# Substitutions in an antibody Fv against a RelE/ParE family toxin

A phenylalanine on one of the target's helices sat in the path of the antibody's CDR-H3, with leucine and isoleucine neighbours and acidic side chains nearby. The target was a type II toxin-antitoxin system RelE/ParE family toxin from Methylobacterium. All structures and effects on binding described here were computed, and none was measured.

Target sequence: MQIFALPRFSKDAAKAGVDDAVLASAVARAESGLIDAHLGLCLIKQRVPRPGQGRSGGFRTILFHKRNERAVFLYMFPKNVRANVTTGELDALRDFAAILAGLTDEAFDRLARQQGWKVVPDEHADKDLSQ

Starting Fv: VH: QVQLQESGPGLVKPSETLSLTCAVSGHRIGGLSDWGWIRQPPGRGLEWIGSIGDSGSTDTNPSLKSRATISVDTSKNQFSLKLNSVTAADTAVYYCAREFPFIESIYYWGQGTLVTVSS VL: DIQLTQSPSFLSASVGDRVTIICRASQGIRSYLAWYQQKPGKAPKLLIYAGSLLQSGVPSRFSGSGSGTEFTLTISSLQPEDFATYYCQQTYSTPYTFGQGTKVEIK

Folding the sequences together gives this model.
């Protein structure tokens, strides 16, 4: 399972105190079928906790998720500010998801490298659970 | 899928203000994209004018910064360019564009509109 | 400001020819470079993004390479519809800038 975060997402996550282990856990839950919301085009919403708070608090993350293949963290926002992305945000996220879905593995890897996406270690090394 | 359409006067007198609007369809302004203006004088190359983010923050080419104002109206799903104190050098085809936020080298372009500055 | 210089500014070629256009940046821009095709009276059309990635719907005879300060657009076998002007654009830092263009004409 390959896990990436966009440069802007990584900056926001670091500022919020959300580390790689928390991000990897959010993907592991998605791999097991525990997805907070589906947004179409392989986009999902997952909660991540704030440091020093329980799972019910914290941030919403939006990621592109292809089971047993790849996850890319795209955007995050604090729960106490708003419940969902705006329509304009969702339009942009879906356009990007469409680009990602259309890439070959080689083109994806080249894009990730050339645009400096952060690799999030997959400490869970999750297996395919949906067989 | 995004469509952008420029509108405004095709002829502007010297020293007046050039005013253009870009109507956006297929997407909502107020997302993660920046919204920009580019121009191309007849038979010449392309010049980036500037852009505005959904928060209202702007970035403008220093060569035009004192004269150019870019604004957004999210309720109309439109953004605009005003260029003050125009001269014949401002005669160009003006394009509006969506600057894609996730891959910075991708632009979605409007059709372009010719603006002539003539006395 | 980052200057982009294209070479050649003009080239004359026949259908089937391999065409190479170079874009040089005045400083390193990593891979924040796009290639556009423009036909008279039309908006620029994106061909290559991120230095080397082919835009959806663009024929595979178009390819891009390079990073840092030198980038190349290649058309492996020129077709009649490829006669146009080509521009590079950097989006590494504002003001975003374009090359002066390369006009590809039929021989």
């Amino acid at each position: 399972m390959q896990i990436f975060a966009l440069p802007r997402f990584s900056k926001d996550a670091a500022k919020a105190g959300v580390d790689d282990a928390v991000l990897a856990s959010a993907v592991a839950r998605a791999e097991s079928g525990l997805i907070d919301a589906h947004l179409g085009l392989c986009l999902i919403k997952q909660r991540v906790p704030r440091p020093g708070q329980g799972r019910s608090g914290g941030f919403r993350t939006i990621l592109f998720h292809k089971r047993n293949e790849r996850a890319v963290f795209l955007y995050m926002f604090p729960k106490n500010v708003r419940a969902n992305v705006t329509t304009g945000e969702l339009d942009a996220l879906r356009d990007f998801a469409a680009i990602l879905a259309g890439l070959t593995d080689e083109a994806f890897d080249r894009l990730a490298r050339q645009q400096g996406w952060k690799v999030v270690p997959d400490e869970h090394a999750d297996k395919d659970l949906s067989q | 899928q995004v469509q952008l359409q420029e509108s405004g006067p095709g002829l502007v007198k010297p020293s007046e203000t050039l005013s253009l609007t870009c109507a956006v369809s297929g997407h909502r302004i107020g997302g993660l994209s920046d919204w920009g203006w580019i121009r191309q004088p007849p038979g010449r190359g392309l010049e980036w004018i500037g852009s505005i983010g959904d928060s209202g923050s702007t970035d403008t080419n220093p060569s035009l910064k004192s004269r150019a104002t870019i604004s957004v109206d999210t309720s109309k799903n439109q953004f605009s360019l005003k260029l003050n104190s125009v001269t014949a050098a401002d005669t160009a085809v003006y394009y509006c564009a969506r600057e894609f936020p996730f891959i910075e080298s991708i632009y979605y372009w409007g059709q372009g509109t010719l603006v002539t500055v003539s006395s | 400001d980052i200057q982009l210089t294209q070479s050649p500014s003009f080239l004359s070629a026949s259908v089937g020819d391999r065409v190479t256009i170079i874009c040089r940046a005045s400083q390193g821009i990593r891979s924040y470079l796009a290639w556009y095709q423009q036909k008279p009276g039309k908006a620029p059309k994106l061909l290559i993004y991120a230095g080397s990635l082919l835009q959806s719907g663009v024929p595979s005879r178009f390819s891009g390479s390079g990073s840092g300060t030198e980038f190349t657009l290649t058309i492996s076998s020129l077709q009649p519809e490829d006669f146009a002007t080509y521009y590079c654009q950097q989006t590494y830092s504002t003001p975003y800038t374009f090359g002066q263009g390369t006009k590809v004409e039929i021989k």

Numbering runs sequentially along each chain. Antibody residues are marked heavy-chain or light-chain, and all others belong to the target. Each mutant was built on and compared with the template, the best design up to that point.

## Heavy-chain S33A/F102N

The heavy-chain S33A/F102N mutant ranked worse than the starting template. Heavy-chain Phe102 had nestled against Leu6, Ala92, Leu93 and Phe96, whereas asparagine only grazed Arg8 and Gln115. A small amide was probably a poor filler for this hydrophobic patch. Heavy-chain position 33 brushed Ala92 both before and after.

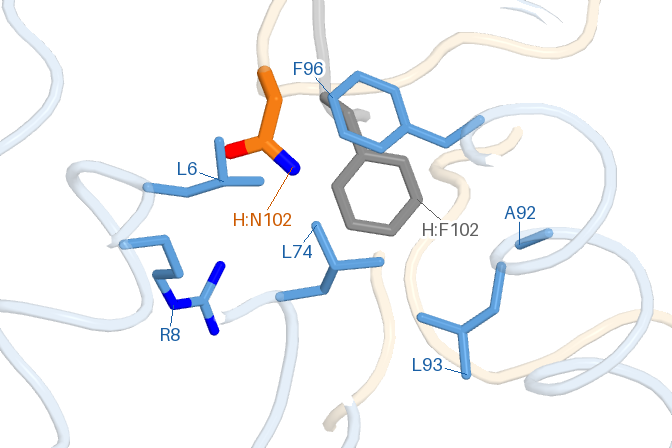
Heavy-chain F102N near Leu6, Ala92, Leu93 and Phe96, with the old side chain gray, the new one orange and target residues blue. The close-ups each come from a single predicted structure, whose polar contacts are dashed; the description keeps to bonds found in a majority of the models.

## Heavy-chain R28S and light-chain S52K

Combining heavy-chain R28S with light-chain S52K left the ranking about the same. The serine still rested on Thr87 but lost the arginine's backbone hydrogen bond to Asp91, and the lysine lay against the like-charged Arg110. New hydrogen bonds from CDR-L1 to Gln114 and Gln115 may have offset these costs.

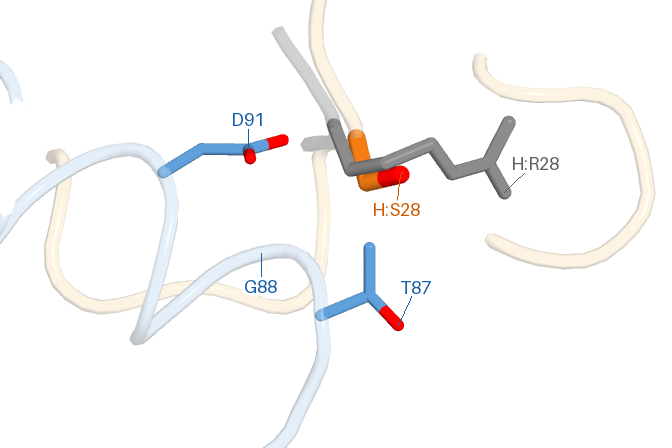
Heavy-chain R28S beside Thr87, Gly88 and Asp91.

## Heavy-chain H27P/L32K

Heavy-chain H27P/L32K was predicted to bind worse. Proline gave up the histidine's packing on Asp91 and its hydrogen bond to Asp95. Heavy-chain Leu32 had touched Tyr75, Glu89 and Leu93, and lysine kept only Tyr75. Either loss could have contributed.

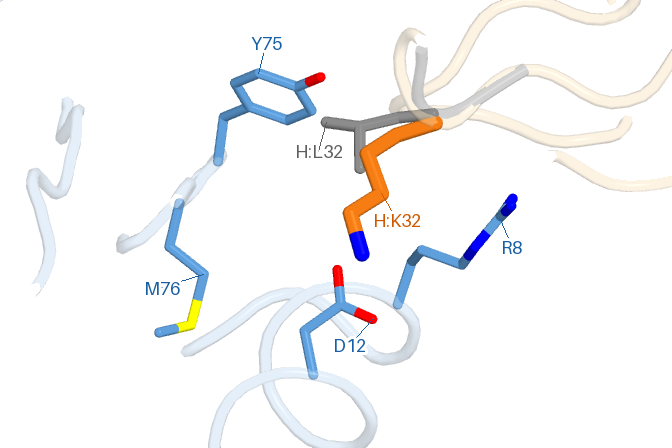
Heavy-chain L32K near Tyr75 and Met76, with the old binder laid onto the new pose.

## Heavy-chain G30D and light-chain L53E

With heavy-chain G30D and light-chain L53E, predicted binding was essentially unchanged. The aspartate only skimmed Gly88 and Glu89. In CDR-L2, leucine's packing on Ala107 and Leu111 gave way to a salt bridge between glutamate and Arg110, apparently an even trade. The starting design remained the template.

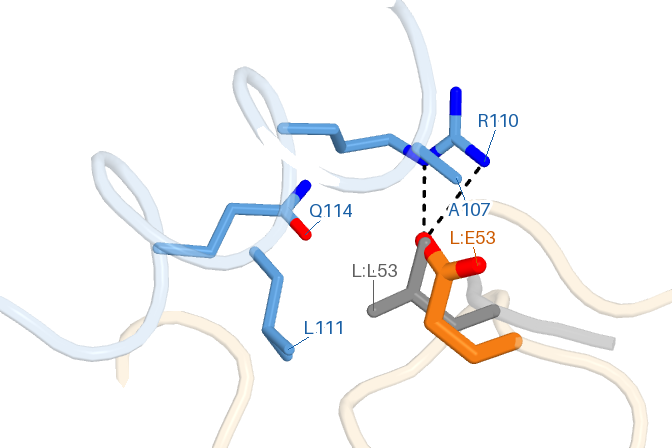
Light-chain L53E among Ala107, Arg110, Leu111 and Gln114.

## Heavy-chain D54H/F102H

The heavy-chain D54H/F102H mutant ranked better and became the template. Heavy-chain His102 left Leu6 but kept the packing on Ala92, Leu93 and Phe96, adding a hydrogen bond to the Ala92 backbone. An imidazole offers both a flat face and polar nitrogens, which may have suited this patch. Heavy-chain position 54 made no stable contact in either form, though a contribution could not be excluded.

The pose also shifted. Heavy-chain Asp34 paired with Arg8 and heavy-chain Phe100 settled on Glu89 and Ala92, while heavy-chain Arg98 lost its salt bridge to Asp95.

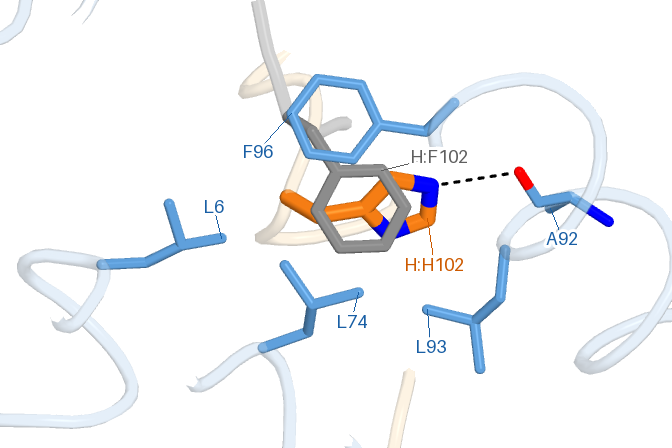
Heavy-chain F102H against Leu6, Ala92, Leu93 and Phe96.

## Heavy-chain G31K/L32Y/H102D

Heavy-chain G31K/L32Y/H102D ranked far worse. The complex could not be modelled reliably, so the new contacts were unknown. In the template, heavy-chain Gly31 and Leu32 lay by Tyr75, and heavy-chain His102 sat on Leu93 and Phe96. Crowding in CDR-H1 and a carboxylate facing a hydrophobic surface were both plausible causes.

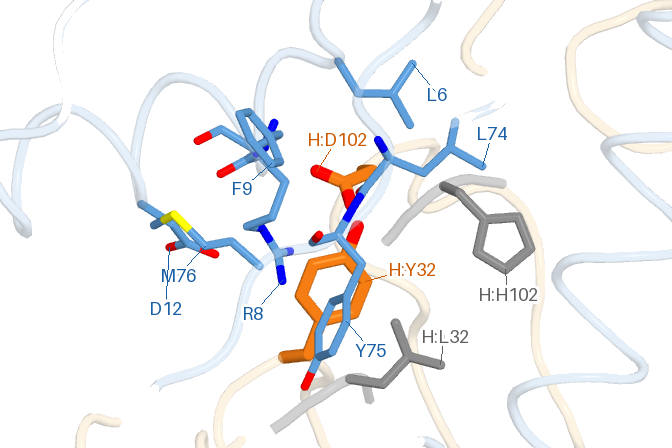
Heavy-chain L32Y and H102D near Leu6, Arg8, Leu74 and Tyr75, with the mutant laid onto the earlier pose.

## Heavy-chain Y107A and light-chain L54S/S56T

Heavy-chain Y107A together with light-chain L54S/S56T was predicted to bind worse. The tyrosine had packed on Ala92 and hydrogen-bonded to Asp95, light-chain Ser56 had touched Asp95, and light-chain Leu54 had grazed Ile99. None of the replacements held a contact. The pose moved and the Arg8 salt bridge broke, so no one substitution could be blamed.

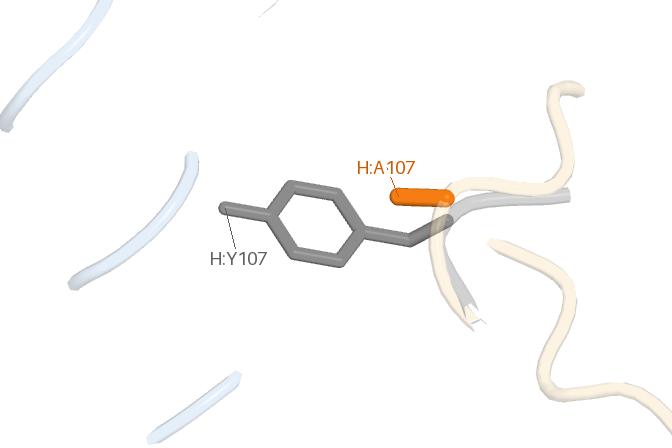
Heavy-chain Y107A, with the old binder laid onto the new pose and no target residue close enough to draw.

## Heavy-chain G30Y/L32A/F100T

Predicted binding was far worse for heavy-chain G30Y/L32A/F100T, and no dependable pose emerged. The glycine had been marginal, near Arg82, but the leucine had covered Tyr75 and Glu89, and the phenylalanine Glu89 and Ala92. Shrinking both hydrophobic side chains probably removed too much packing.

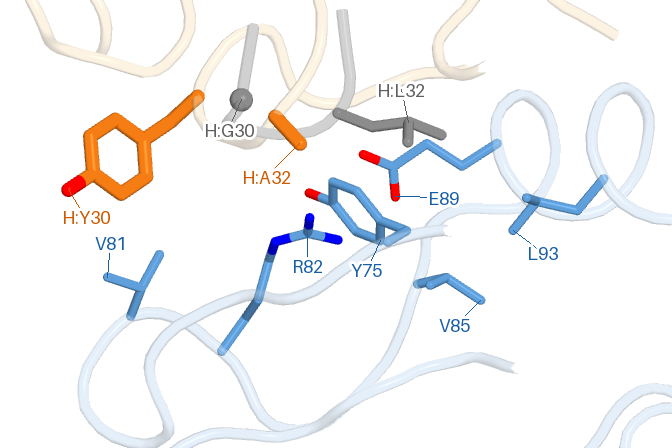
Heavy-chain L32A and G30Y near Tyr75, Arg82, Glu89 and Leu93.

## Heavy-chain I103D/S105A

The heavy-chain I103D/S105A mutant ranked far worse. Neither position held a lasting target contact before or after, so direct contacts did not explain the drop. The pose shifted, and neighbouring CDR-H3 residues lost their packing on Arg8, Glu89 and Ala92. The added charge may have disturbed the loop.

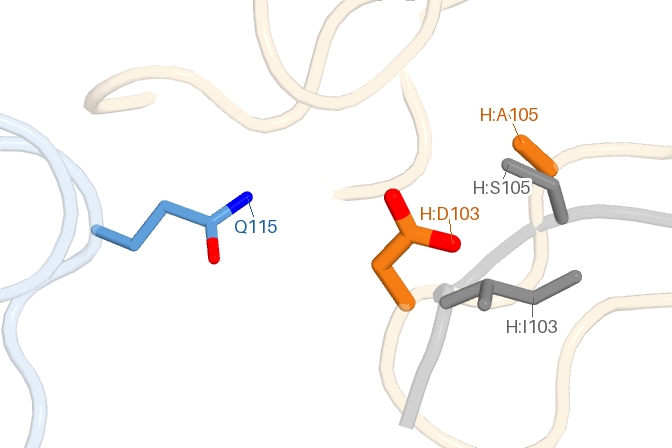
Heavy-chain I103D and S105A, with Gln115 drawn.

## Light-chain R30L/S93D

Light-chain R30L/S93D was predicted to bind better and was carried forward. The leucine, like the arginine before it, only brushed Gln114, Gln115 and Gly116, and light-chain position 93 stayed clear of the target. Both substitutions made the Fv less positive, but the contacts offered no explanation for the gain.

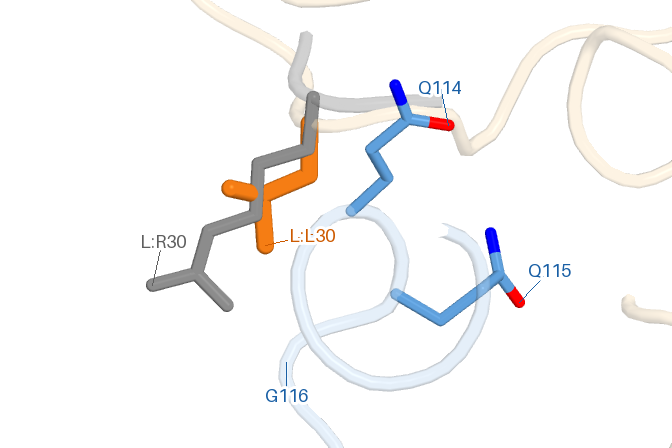
Light-chain R30L beside Gln114, Gln115 and Gly116.

## Heavy-chain H102F and light-chain L30R

Restoring two starting residues, through heavy-chain H102F and light-chain L30R, gave a mutant that ranked worse. In this template, heavy-chain His102 packed on Tyr75 as well as Ala92, Leu93 and Phe96, and hydrogen-bonded to Tyr75. Phenylalanine regained Leu6 but lost Tyr75, and the shifted pose broke salt bridges to Arg8 and Glu89. Light-chain position 30 stayed peripheral. This again pointed to a polar ring at heavy-chain position 102, although that substitution was never tested alone.

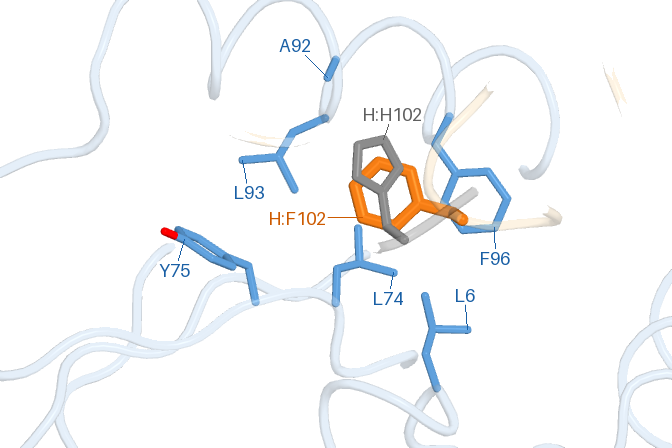
Heavy-chain H102F among Leu6, Tyr75, Ala92, Leu93 and Phe96.

## Heavy-chain L32Y and light-chain S31T

Pairing heavy-chain L32Y with light-chain S31T ranked far worse. The tyrosine kept Tyr75 and Glu89 but exchanged Val85 for Leu93. Light-chain Ser31 had hydrogen-bonded to both the Gln114 backbone and Gln115, and threonine retained only the bonds to Gln115. Its extra methyl group may have hindered the close approach, since light-chain Ser67 also lost contact with Gln114.

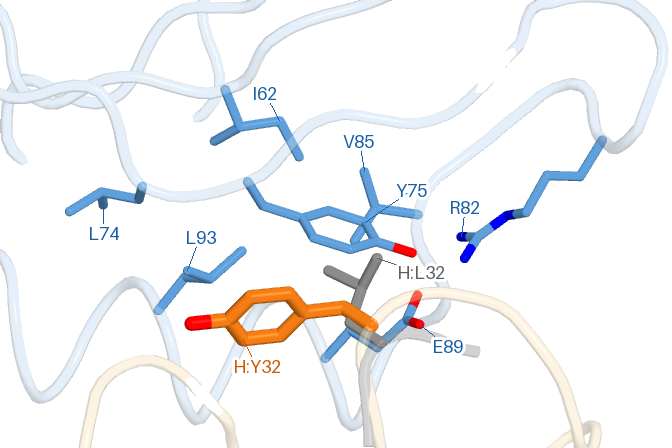
Heavy-chain L32Y near Tyr75, Val85, Glu89 and Leu93.

## Heavy-chain L32M/R98D and light-chain S31H

Heavy-chain L32M/R98D with light-chain S31H was predicted to bind far worse, and its placement on the target was uncertain. The substitutions replaced the leucine on Tyr75, reversed the charge of the arginine then paired with Glu89, and put a ring where serine had met Gln114 and Gln115. Any of these could have been responsible.

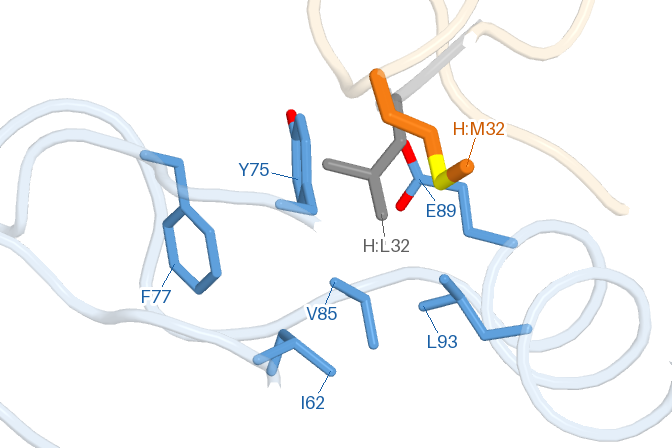
Heavy-chain L32M near Tyr75, Val85, Glu89 and Leu93.

## Heavy-chain I29V/E104G/Y107D

The heavy-chain I29V/E104G/Y107D mutant ranked better and took over as template. None of the new residues made a stable contact, whereas the tyrosine had packed on Ala92 and the glutamate had grazed Arg8. Heavy-chain Ile103 now lay on Phe96, while the salt bridges to Arg8 and Glu89 disappeared, as did the packing of heavy-chain His102 on Ala92. Glycine may have let CDR-H3 settle differently, but the contacts accounted for the gain only in part.

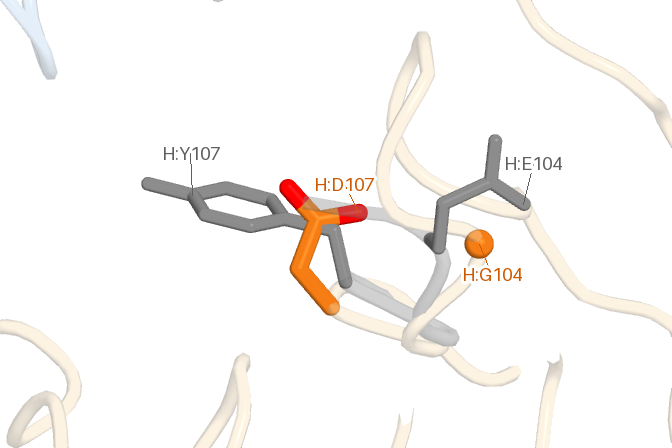
Heavy-chain Y107D and E104G, with the old binder laid onto the new pose and no target residue within drawing range.

## Heavy-chain G30Y and light-chain Y32I

Heavy-chain G30Y plus light-chain Y32I ranked about level with the template, which was kept. The new tyrosine reached Val81, where glycine had made no contact. Light-chain Tyr32 had packed on Gln115 and hydrogen-bonded to its backbone, while isoleucine merely skimmed Ile99. The Fv adopted a different pose, so the tie said little about either position in the template's arrangement.

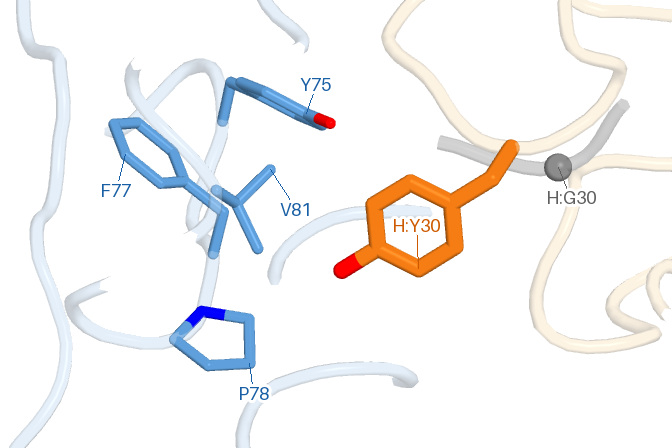
Heavy-chain G30Y near Tyr75, Pro78 and Val81, with the old binder laid onto the new pose.

## Heavy-chain H54Y and light-chain L53V

The mutant carrying heavy-chain H54Y and light-chain L53V ranked far worse. Tyrosine packed on Arg8, whereas histidine had only brushed Arg82. The shorter valine lost the leucine's hold on Leu111. Unlike the earlier glutamate, it offered no salt bridge in return, which may explain part of the drop.

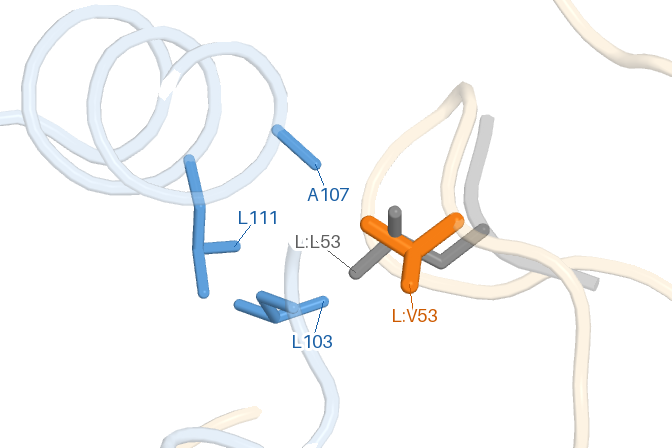
Light-chain L53V facing Leu103, Ala107 and Leu111.

## Heavy-chain H27Y/R98Y and light-chain Y32W

Heavy-chain H27Y/R98Y with light-chain Y32W was predicted to bind far worse. Heavy-chain position 27 stayed at the fringe near Gly88, and heavy-chain position 98 had no stable contact in either form. Tryptophan lost the tyrosine's packing and hydrogen bond at Gln115, only grazing Phe96 and Leu111 in a shifted pose. That was the clearest loss, though not a proven cause.

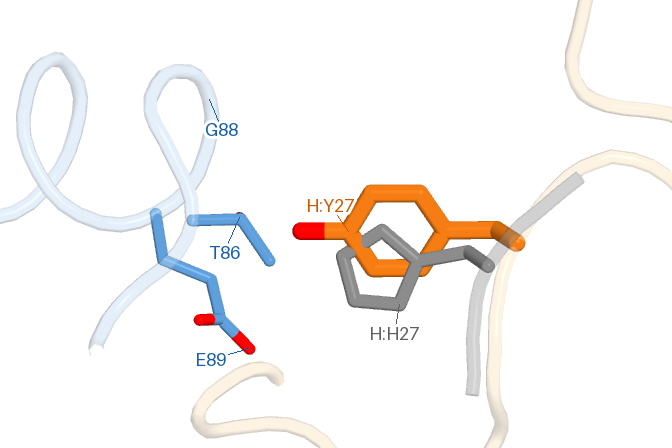
Heavy-chain H27Y near Thr86, Gly88 and Glu89, with the old binder laid onto the new pose.

## The final design and what the target favors

The best design carried heavy-chain I29V/D54H/F102H/E104G/Y107D and light-chain R30L/S93D. It ranked far better than the starting Fv, and its interface was predicted with confidence.

Final Fv: VH: QVQLQESGPGLVKPSETLSLTCAVSGHRVGGLSDWGWIRQPPGRGLEWIGSIGHSGSTDTNPSLKSRATISVDTSKNQFSLKLNSVTAADTAVYYCAREFPHIGSIDYWGQGTLVTVSS VL: DIQLTQSPSFLSASVGDRVTIICRASQGILSYLAWYQQKPGKAPKLLIYAGSLLQSGVPSRFSGSGSGTEFTLTISSLQPEDFATYYCQQTYDTPYTFGQGTKVEIK

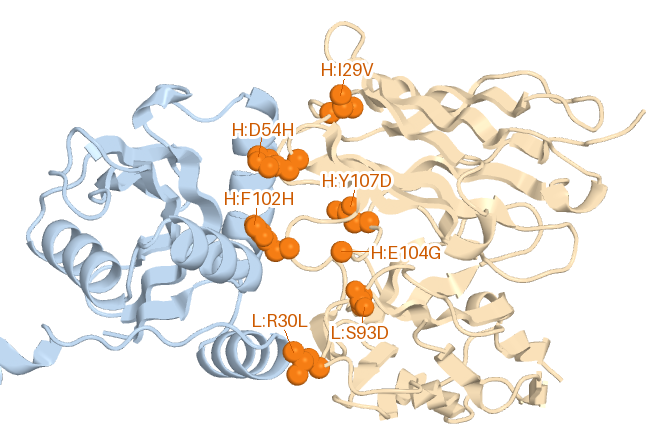
The final complex, with the target pale blue, the binder pale orange and side chains that differ from the start as orange spheres.

The predictions favored hydrophobic packing across the target's helices and an adjoining strand. In the final model, heavy-chain Leu32 sat on Tyr75, heavy-chain Ile103 on Phe96, light-chain Tyr49 on Ile99 and light-chain Leu53 on Leu111. At Gln114 and Gln115 they favored a close polar fit, with the small light-chain Ser31 supplying hydrogen bonds, light-chain Tyr32 bonding to the Gln115 backbone and light-chain Ser67 packing on Gln114. At heavy-chain position 102, designs with histidine fared best, although that residue was not among the final model's main contacts.

Because substitutions always came in groups, the cautions are inferences. The predictions argued against replacing heavy-chain Leu32, since every mutant that did so ranked worse or far worse. They also disfavored aspartate at heavy-chain positions 102 and 103, a bulkier residue at light-chain position 31, and shortening light-chain Leu53 without a compensating contact. Salt bridges came and went as the design improved, so the predictions favored preserving the hydrophobic contacts and the hydrogen bonds at Gln114 and Gln115 over any particular charge pair.